The target is 3-demethoxyubiquinol 3-hydroxylase from Alphaproteobacteria.

Target sequence: MAVKKKLKKLKPQDKKLIEEIIRVDHAGEHGATQIYRGQLAIFNENTEFGKEIKEMAEQEEIHKSTFDELIVKEDVKPTIMFPIWNIAGYALGVGTALLGKKAAMACTVAVEEVIGQHYEEQAEELKKRKINPQLLKTVKKFREDELEHHDTGVEHQAEMTTGYVLLSKTIKQLCYTAIKISKKY

Starting binder sequence: SREERYERIEREMIEILRGLMPPEEFREFLEAMEMLRERYPDNIDKRFAAVSFFFAVFKAGALIRRAENQ

In silico complex, binder last:
């Protein structure tokens, strides 16, 4: 009689982690898309600067679509705050763009720093638990893309905007709060 | 007039943030408002929309920081 090798079943805590990662990242990528849409509502997309924003927005659309698929494939419930986070992202994009190019890029830099750090934390946790290598690969790839967007923002003198320290600090605090709430709901 | 109404509301926003923020953060908000006046010298509607956005953002941030210190 051949001994059948049992497939490892995910522990409840590992399943919860995967659901939280997908829920948070799904909301975050949609929010990032809305930030860029807000910026493009103010900046002319046909200028060199507008084309750079459009390129970043197109890359975020790929990220968004990936998590849209993961929500369905893994049967994860999106955050109940999803409509609010999308509206807030759009408003943030419009509002910072109204201050000008440097302030819009300061917004991008701050958001990418929070998202990039969060992706790194997710990757470390997935690696430590040795679960879902496909999600680990996705999170690591998307973190590299966020670093490119961050560098683009710095190249456009984000750090030279008036009130940078306060603006950056506040945007990051809003992002951290949204992540906390989206993990829970 | 609409301009007078905007100026009145902006003064109220300034006083609210003065009470919520440390002096150095409040100064940064005032600097952002001055930049908006330079950027939109004649478009009072766009300027007011931008000021209102930054008031909402900075107020939210100040309230979060107060809650974290509780």
């Amino acid at each position: 009689m051949a001994v059948k090798k049992k497939l490892k079943k995910l522990k409840p805590q590992d399943k919860k982690l995967i659901e939280e990662i997908i829920r948070v990242d799904h909301a975050g990528e949609h929010g990032a898309t809305q930030i860029y849409r807000g910026q493009l509502a103010i900046f002319n997309e046909n200028t060199e600067f507008g084309k750079e924003i459009k390129e970043m927005a197109e890359q975020e659309e790929i990220h968004k679509s990936t998590f849209d698929e993961l929500i369905v494939k893994e049967d994860v419930k999106p955050t109940i705050m999803f409509p609010i986070w999308n509206i807030a992202g759009y408003a943030l994009g419009v509002g910072t763009a109204l201050l000008g190019k440097k302030a819009a890029m300061a917004c991008t830099v701050a958001v990418e720093e929070v998202i990039g750090q969060h992706y790194e934390e997710q990757a470390e946790e997935l690696k430590k638990r040795k679960i879902n290598p496909q999600l680990l690969k996705t999170v690591k790839k998307f973190r590299e893309d966020e670093l490119e967007h961050h560098d683009t923002g710095v190249e456009h003198q984000a750090e030279m905007t008036t009130g940078y320290v306060l603006l950056s600090k506040t945007i990051k605090q809003l992002c951290y709060t949204a992540i906390k709430i989206s993990k829970k709901y | 007039s609409r301009e007078e109404r905007y100026e009145r509301i902006e003064r109220e926003m300034i006083e609210i943030l003065r009470g919520l923020m440390p002096p150095e953060e409040f100064r940064e908000f005032l600097e952002a408002m001055e930049m908006l006046r330079e950027r939109y010298p004649d478009n009072i509607d766009k300027r007011f929309a931008a000021v209102s956005f930054f008031f909402a953002v900075f107020k939210a941030g100040a309230l979060i920081r107060r809650a974290e210190n509780q």

All structures and binding effects described here are computed predictions, and none has been measured.

## Variant 1: R39W and F58K

R39W in the binder's second helix, together with F58K in its third, is predicted to weaken binding. One mutation trades a positive charge for a bulky aromatic ring, and the other does the reverse. Neither the starting design nor this variant can be placed reliably on the target, so contacts cannot explain the difference. The starting design remains the current lead.

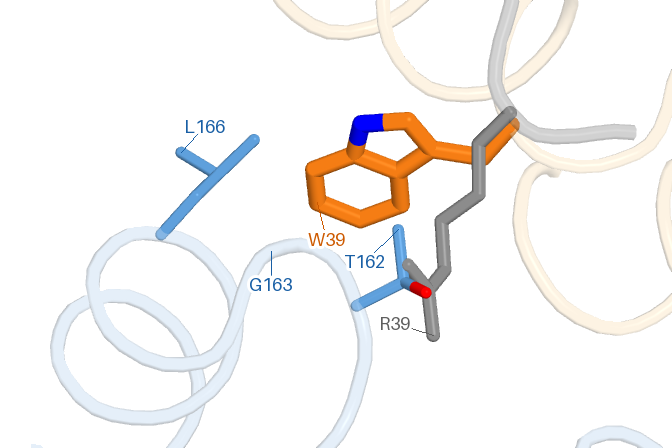
R39W near target T162, G163 and L166, with the old binder laid onto the new pose, the old side chain in gray, the new one in orange and target residues in blue. Dashes in these pictures mark polar contacts in a single prediction; some don't hold up in repeat predictions, and the text doesn't count them.

## Variant 2: R65E

R65E reverses a charge in the binder's third helix, and predicted affinity is lower. The binding geometry is uncertain both before and after the mutation, which leaves no particular interaction to blame. The mutation is set aside.

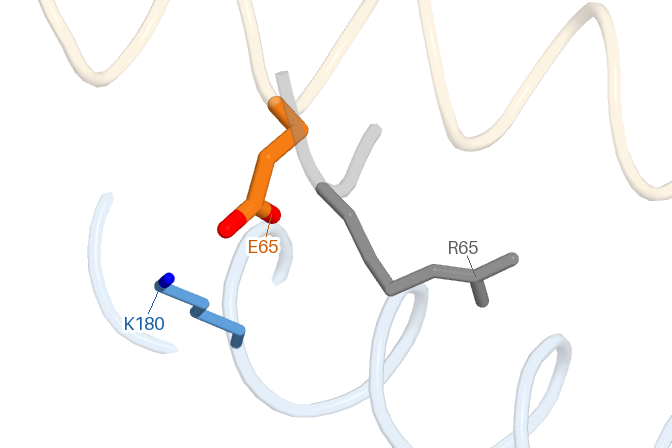
R65E and target K180, with the old binder superimposed on the new pose.

## Variant 3: A32M

A32M, in the binder's second helix, is expected to enhance affinity greatly. The binder now adopts a well-defined position, with its M32 resting against target L99 and the target loop residues T162 and G163.

Alanine offers only a methyl group, whereas methionine is long, flexible and nonpolar. It plausibly fills the space between the target's leucine and its loop, where glycine allows a close approach to the backbone. This variant becomes the current lead.

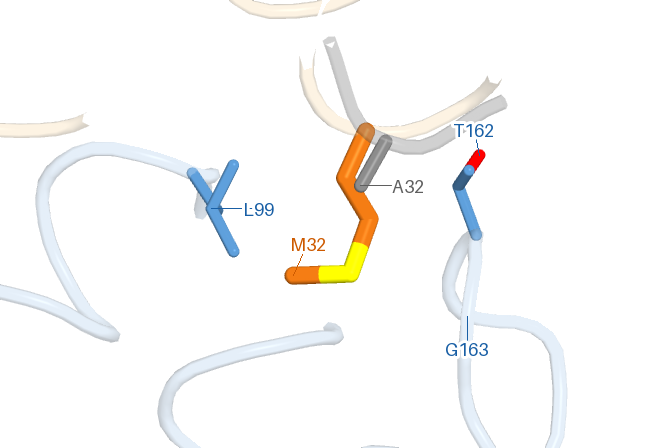
A32M with target L99, T162 and G163.

## Variant 4: E25W

The predicted effect of E25W, also in the second helix, is strongly negative. In the current lead, binder E25 lies against target L166 and forms a salt bridge with target K169. With tryptophan there, the binder no longer has a dependable placement. The indole ring cannot replace the charge pairing, and its bulk may also be hard to accommodate. E25 stays.

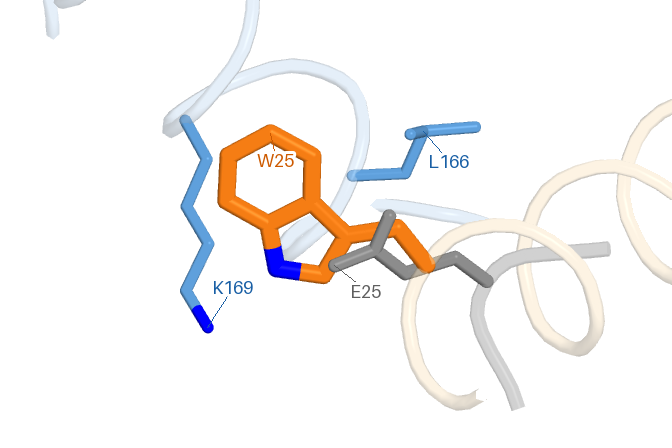
E25W with target L166 and K169.

## Variant 5: R39L and Y40M

Combining R39L and Y40M is expected to reduce affinity sharply. Binder R39, in the second helix, and Y40, in the following loop, both hydrogen bond to the backbone of target L98. The arginine also leans on target L99, and the tyrosine on L98.

Neither replacement side chain can donate a hydrogen bond, and the variant's binding mode is unresolved. Losing those backbone bonds is a likely cause, although the two mutations are not tested separately. Neither is kept.

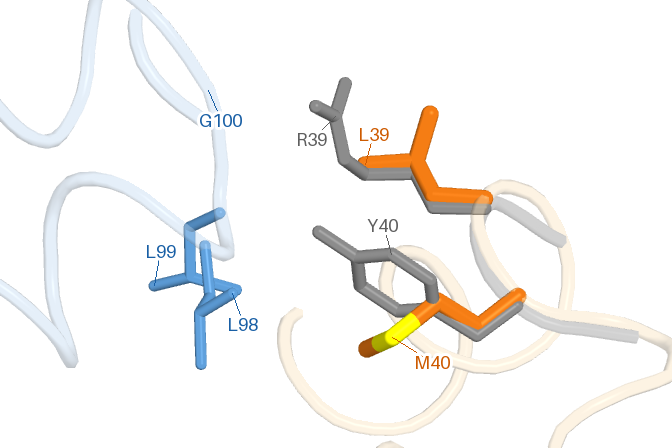
R39L and Y40M near target L98, L99 and G100, with the variant laid onto the earlier design's pose.

## Variant 6: R65E

R65E, this time in a binder carrying M32, gives much lower predicted affinity. In the current lead, binder R65 contacts target K169 and Q173, bringing its positive charge close to that of the lysine. Glutamate looks like a natural partner for that lysine, yet the variant has no clear position on the target. Arginine's long side chain may provide support that matters in this background, but the contacts do not settle the question. The current lead keeps R65.

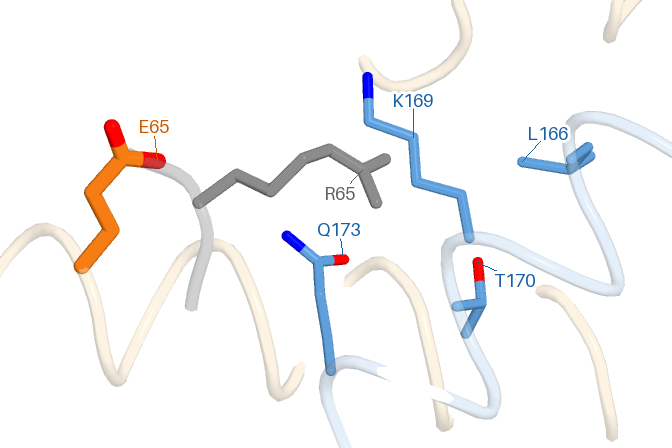
R65E near target L166, K169, T170 and Q173, shown in the earlier design's pose.

## Variant 7: F54Q and F58Y

Together, F54Q and F58Y in the third helix are predicted to weaken binding considerably. Binder F54 sits against target G95, T96, L99 and L167, while binder F58 covers target L166, L167 and T170. The mutations bring an amide and a hydroxyl to this largely nonpolar surface, and the modelled complex becomes unreliable. Burying polar groups without partners is a probable cost, though it cannot be assigned to either position alone. Both mutations are dropped.

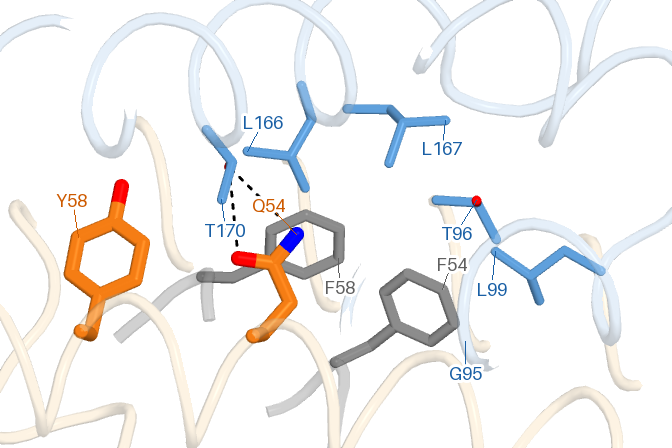
F54Q and F58Y with target G95, T96, L99, L166, L167 and T170.

## Variant 8: M32T and A60F

With M32T in the second helix and A60F in the third, predicted affinity is far lower. Binder T32 still reaches target L99 but loses methionine's contacts with T162 and G163. Binder F60 settles against target L174, which alanine only grazes, and binder M21 gains contact with target L166.

These additions do not make up the difference. Given the effect of A32M alone, the likeliest reading is that threonine is too short to reach the target loop, although a penalty from F60 cannot be excluded. The current lead is unchanged.

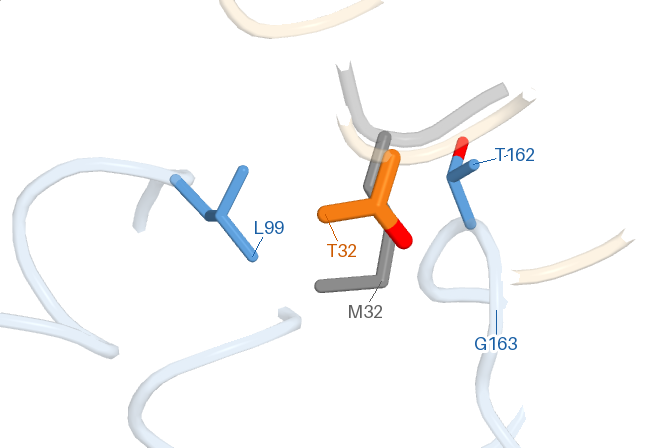
M32T with target L99, T162 and G163.

## Variant 9: K46V

K46V, in the third helix, is expected to reduce affinity substantially. Binder K46 lies against target L98, presumably through the hydrocarbon part of its side chain, and with valine the binder's placement is uncertain. Valine is shorter and less favorable in a helix, so either lost reach or a less stable helix could contribute. K46 is retained.

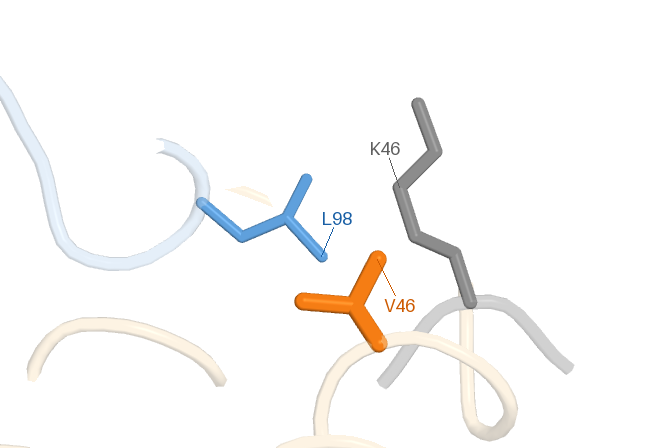
K46V and target L98, with the variant superimposed on the earlier design's pose.

## Variant 10: L36V and Y40L

For L36V in the second helix, paired with Y40L in the adjoining loop, the predicted effect is negative. Binder L36 makes solid contact with target L99, which the shorter valine only brushes. Leucine at binder position 40 loses tyrosine's hydrogen bond and packing with target L98 and finds no lasting partner.

The rest of the interface adjusts. Binder M21 and M32 gain contact with target L166, and binder R65 hydrogen bonds to target T170. Meanwhile, binder E28, R39 and K46 lose their packing against target V165, L99 and L98, respectively. A looser hold on the target's two adjacent leucines, L98 and L99, appears to outweigh the gains, and neither mutation is carried forward.

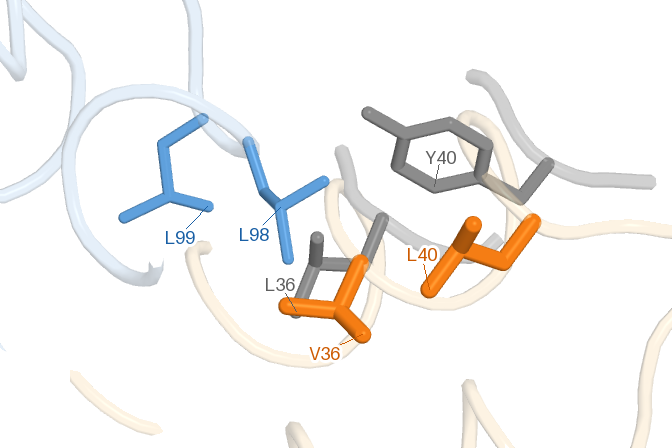
L36V and Y40L with target L98 and L99.

## Variant 11: E28L and R39V

E28L and R39V, both in the second helix, are predicted to weaken binding greatly. Binder E28 fits against target G163, V165 and L166 and hydrogen bonds to the backbone of L166, while binder R39 bonds to the backbone of target L98. Leucine and valine side chains can make neither bond, and no trustworthy binding mode emerges. The two polar residues may help hold the helix in register, though their shares cannot be separated here. Both stay in the current lead.

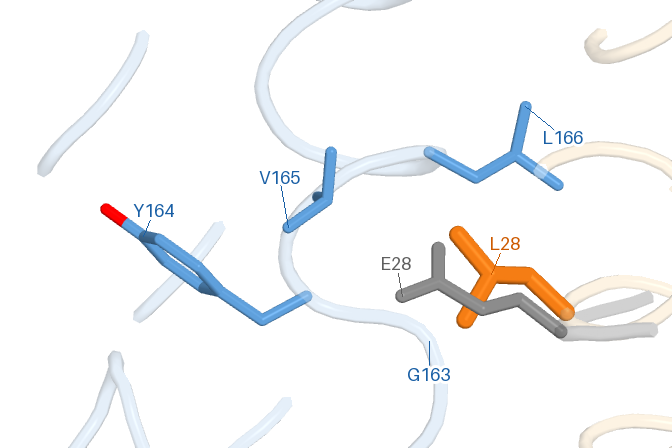
E28L near target G163, Y164, V165 and L166, shown in the earlier design's pose.

## Variant 12: E28R and V57T

Predicted affinity is much lower when E28R in the second helix is combined with V57T in the third. Unlike glutamate, arginine's side chain cannot accept a hydrogen bond from the backbone of target L166. Binder V57 makes only light contact with target T170 and L174, and threonine keeps its shape while adding polarity.

The variant cannot be positioned with confidence. Loss of the E28 bond would fit both this result and the previous one, but each includes a second mutation. The pair is discarded.

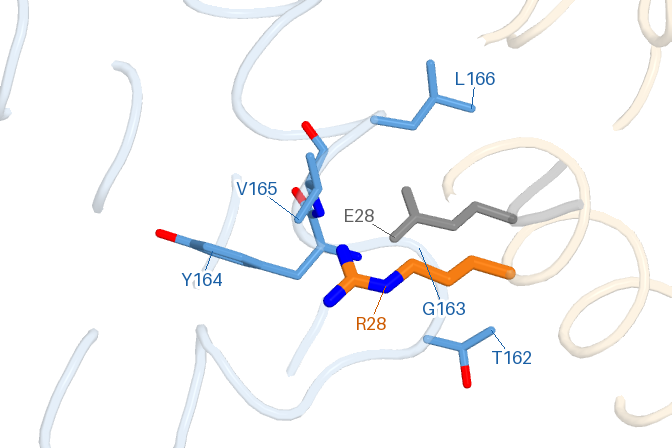
E28R near target T162, G163, Y164, V165 and L166, with the variant laid onto the earlier design's pose.

## Variant 13: F29D

F29D, in the second helix, has a strongly negative predicted effect. Binder F29 only skims target L166, so its direct contact does little to explain why the binding mode becomes uncertain. The ring may support the binder's own helical packing, where a small, charged aspartate would be a poor substitute. F29 is kept.

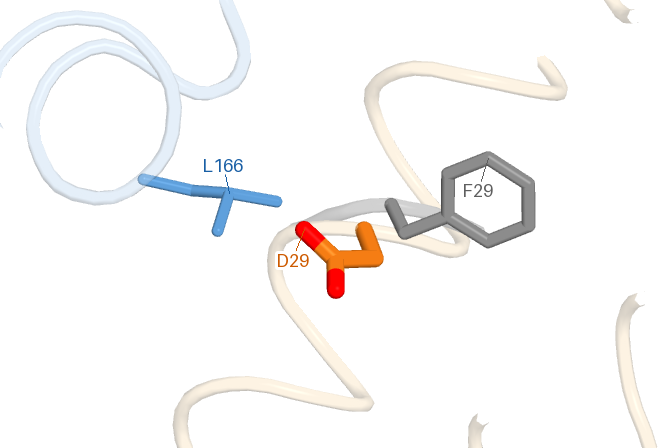
F29D and target L166, shown in the earlier design's pose.

## Variant 14: F54L

F54L, in the third helix, is predicted to strengthen binding. Leucine keeps the contact with target L99 but gives up those that phenylalanine makes with G95, T96 and L167. The neighboring binder residue F53 now meets target T96 and L99, and binder M21 reaches target L166. Binder E28 loses its packing against target G163 and V165, as does binder Y40 against target L98.

A smaller side chain that remains nonpolar may let F53 share this surface. That reading also fits variant 7, where the replacement at position 54 is polar. The design carrying A32M and F54L becomes the current lead.

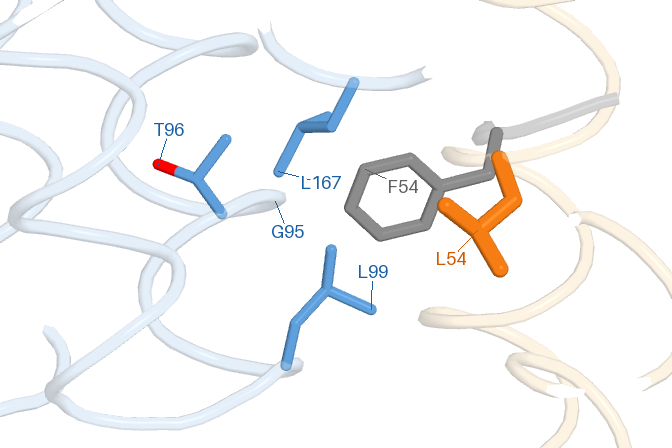
F54L with target G95, T96, L99 and L167.

## Variant 15: E25Q

E25Q, in the second helix, is expected to reduce affinity markedly. Glutamine preserves the contact with target L166 but loses the salt bridge to target K169, and binder M21 also loses its contact with L166. Because glutamine is nearly the same size as glutamate, the result points to charge as the important feature, in agreement with E25W. The current lead retains E25.

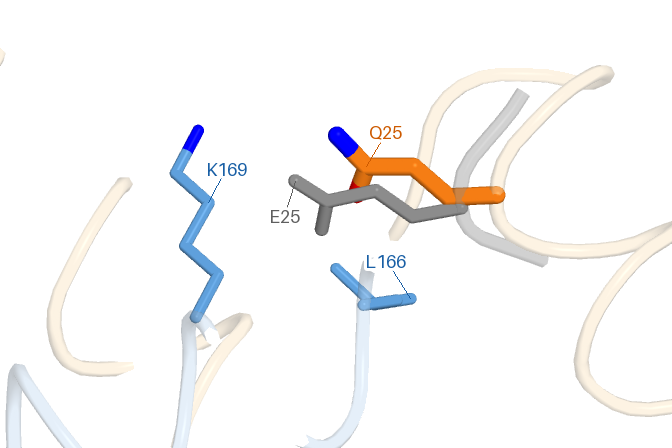
E25Q with target L166 and K169.

## Variant 16: E31A and R65E

With E31A in the second helix and R65E in the third, predicted affinity is higher. Binder position 31 has only a glancing contact with target T162, as either glutamate or alanine. At binder position 65, arginine's packing against target K169 and Q173 and its hydrogen bond to Q173 give way to a salt bridge with K169.

Replacing repulsion with attraction plausibly helps, but R65E alone is predicted to weaken binding in both earlier backgrounds. The salt bridge may pay off only when F54L has adjusted the fit, or when alanine at position 31 steadies the helix. E31A could also supply the gain itself, since no variant isolates it. Both mutations are carried forward.

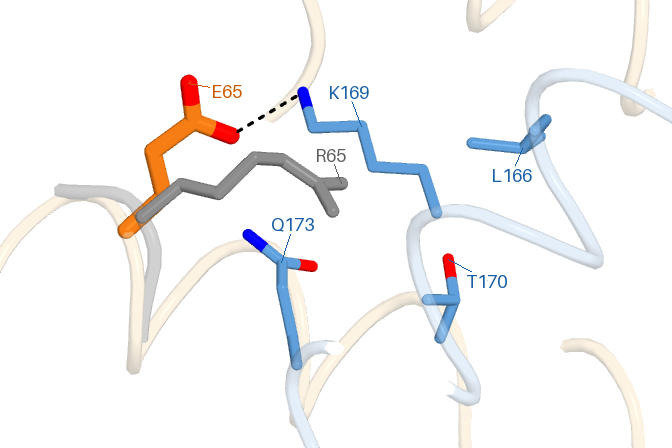
R65E with target L166, K169, T170 and Q173.

## The best design and what the predictions favor

Variant 16 is the best design overall. It carries E31A, A32M, F54L and R65E, with a confidently modelled interface and far higher predicted affinity than the start.

Final binder sequence: SREERYERIEREMIEILRGLMPPEEFREFLAMMEMLRERYPDNIDKRFAAVSFLFAVFKAGALIERAENQ

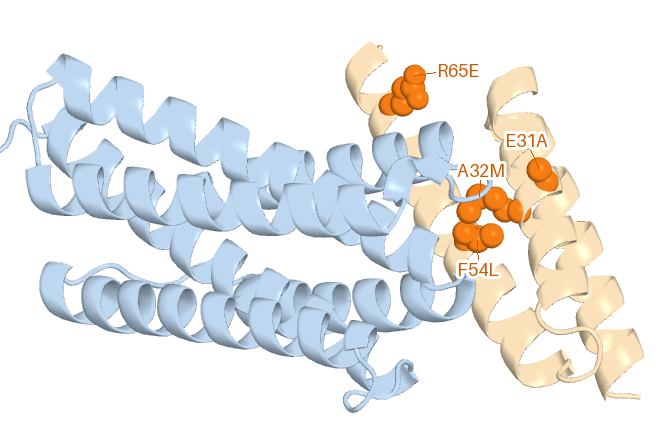
The whole final complex, with the target in pale blue, the binder in pale orange and side chains that differ from the start as orange spheres.

The predictions favor a binder whose second and third helices cover the target's nonpolar surface around L99, L166 and L167. Binder position 32 does best with a long, flexible hydrophobic side chain, and in the final model its methionine contacts target T162, G163 and L167. Leucines at binder positions 36 and 54 meet target L99. Beside them, binder F53 covers target L92, G95, T96 and L99, and binder F58 covers target L166, L167 and T170. Binder M21, M35, V57 and I64 extend the nonpolar contact, though none is tested alone.

Around this center, the predictions favor specific polar partners. The clearest is a negative charge at binder position 25, facing target K169. Binder E28 bonds to the backbone of target L166, and binder R39 and Y40 to that of target L98, although the evidence for keeping these comes from paired mutations. Glutamate at binder position 65 also pairs with target K169, but is favored only in the design that also has A31 and L54.

The predictions argue against neutralizing binder position 25, shortening positions 32 or 36, adding polarity across 54 and 58, or replacing the side chains that bond to the target backbone with ones that cannot. They also favor keeping binder F29 and K46, where the substitutions tried carry large predicted penalties despite modest contact with the target.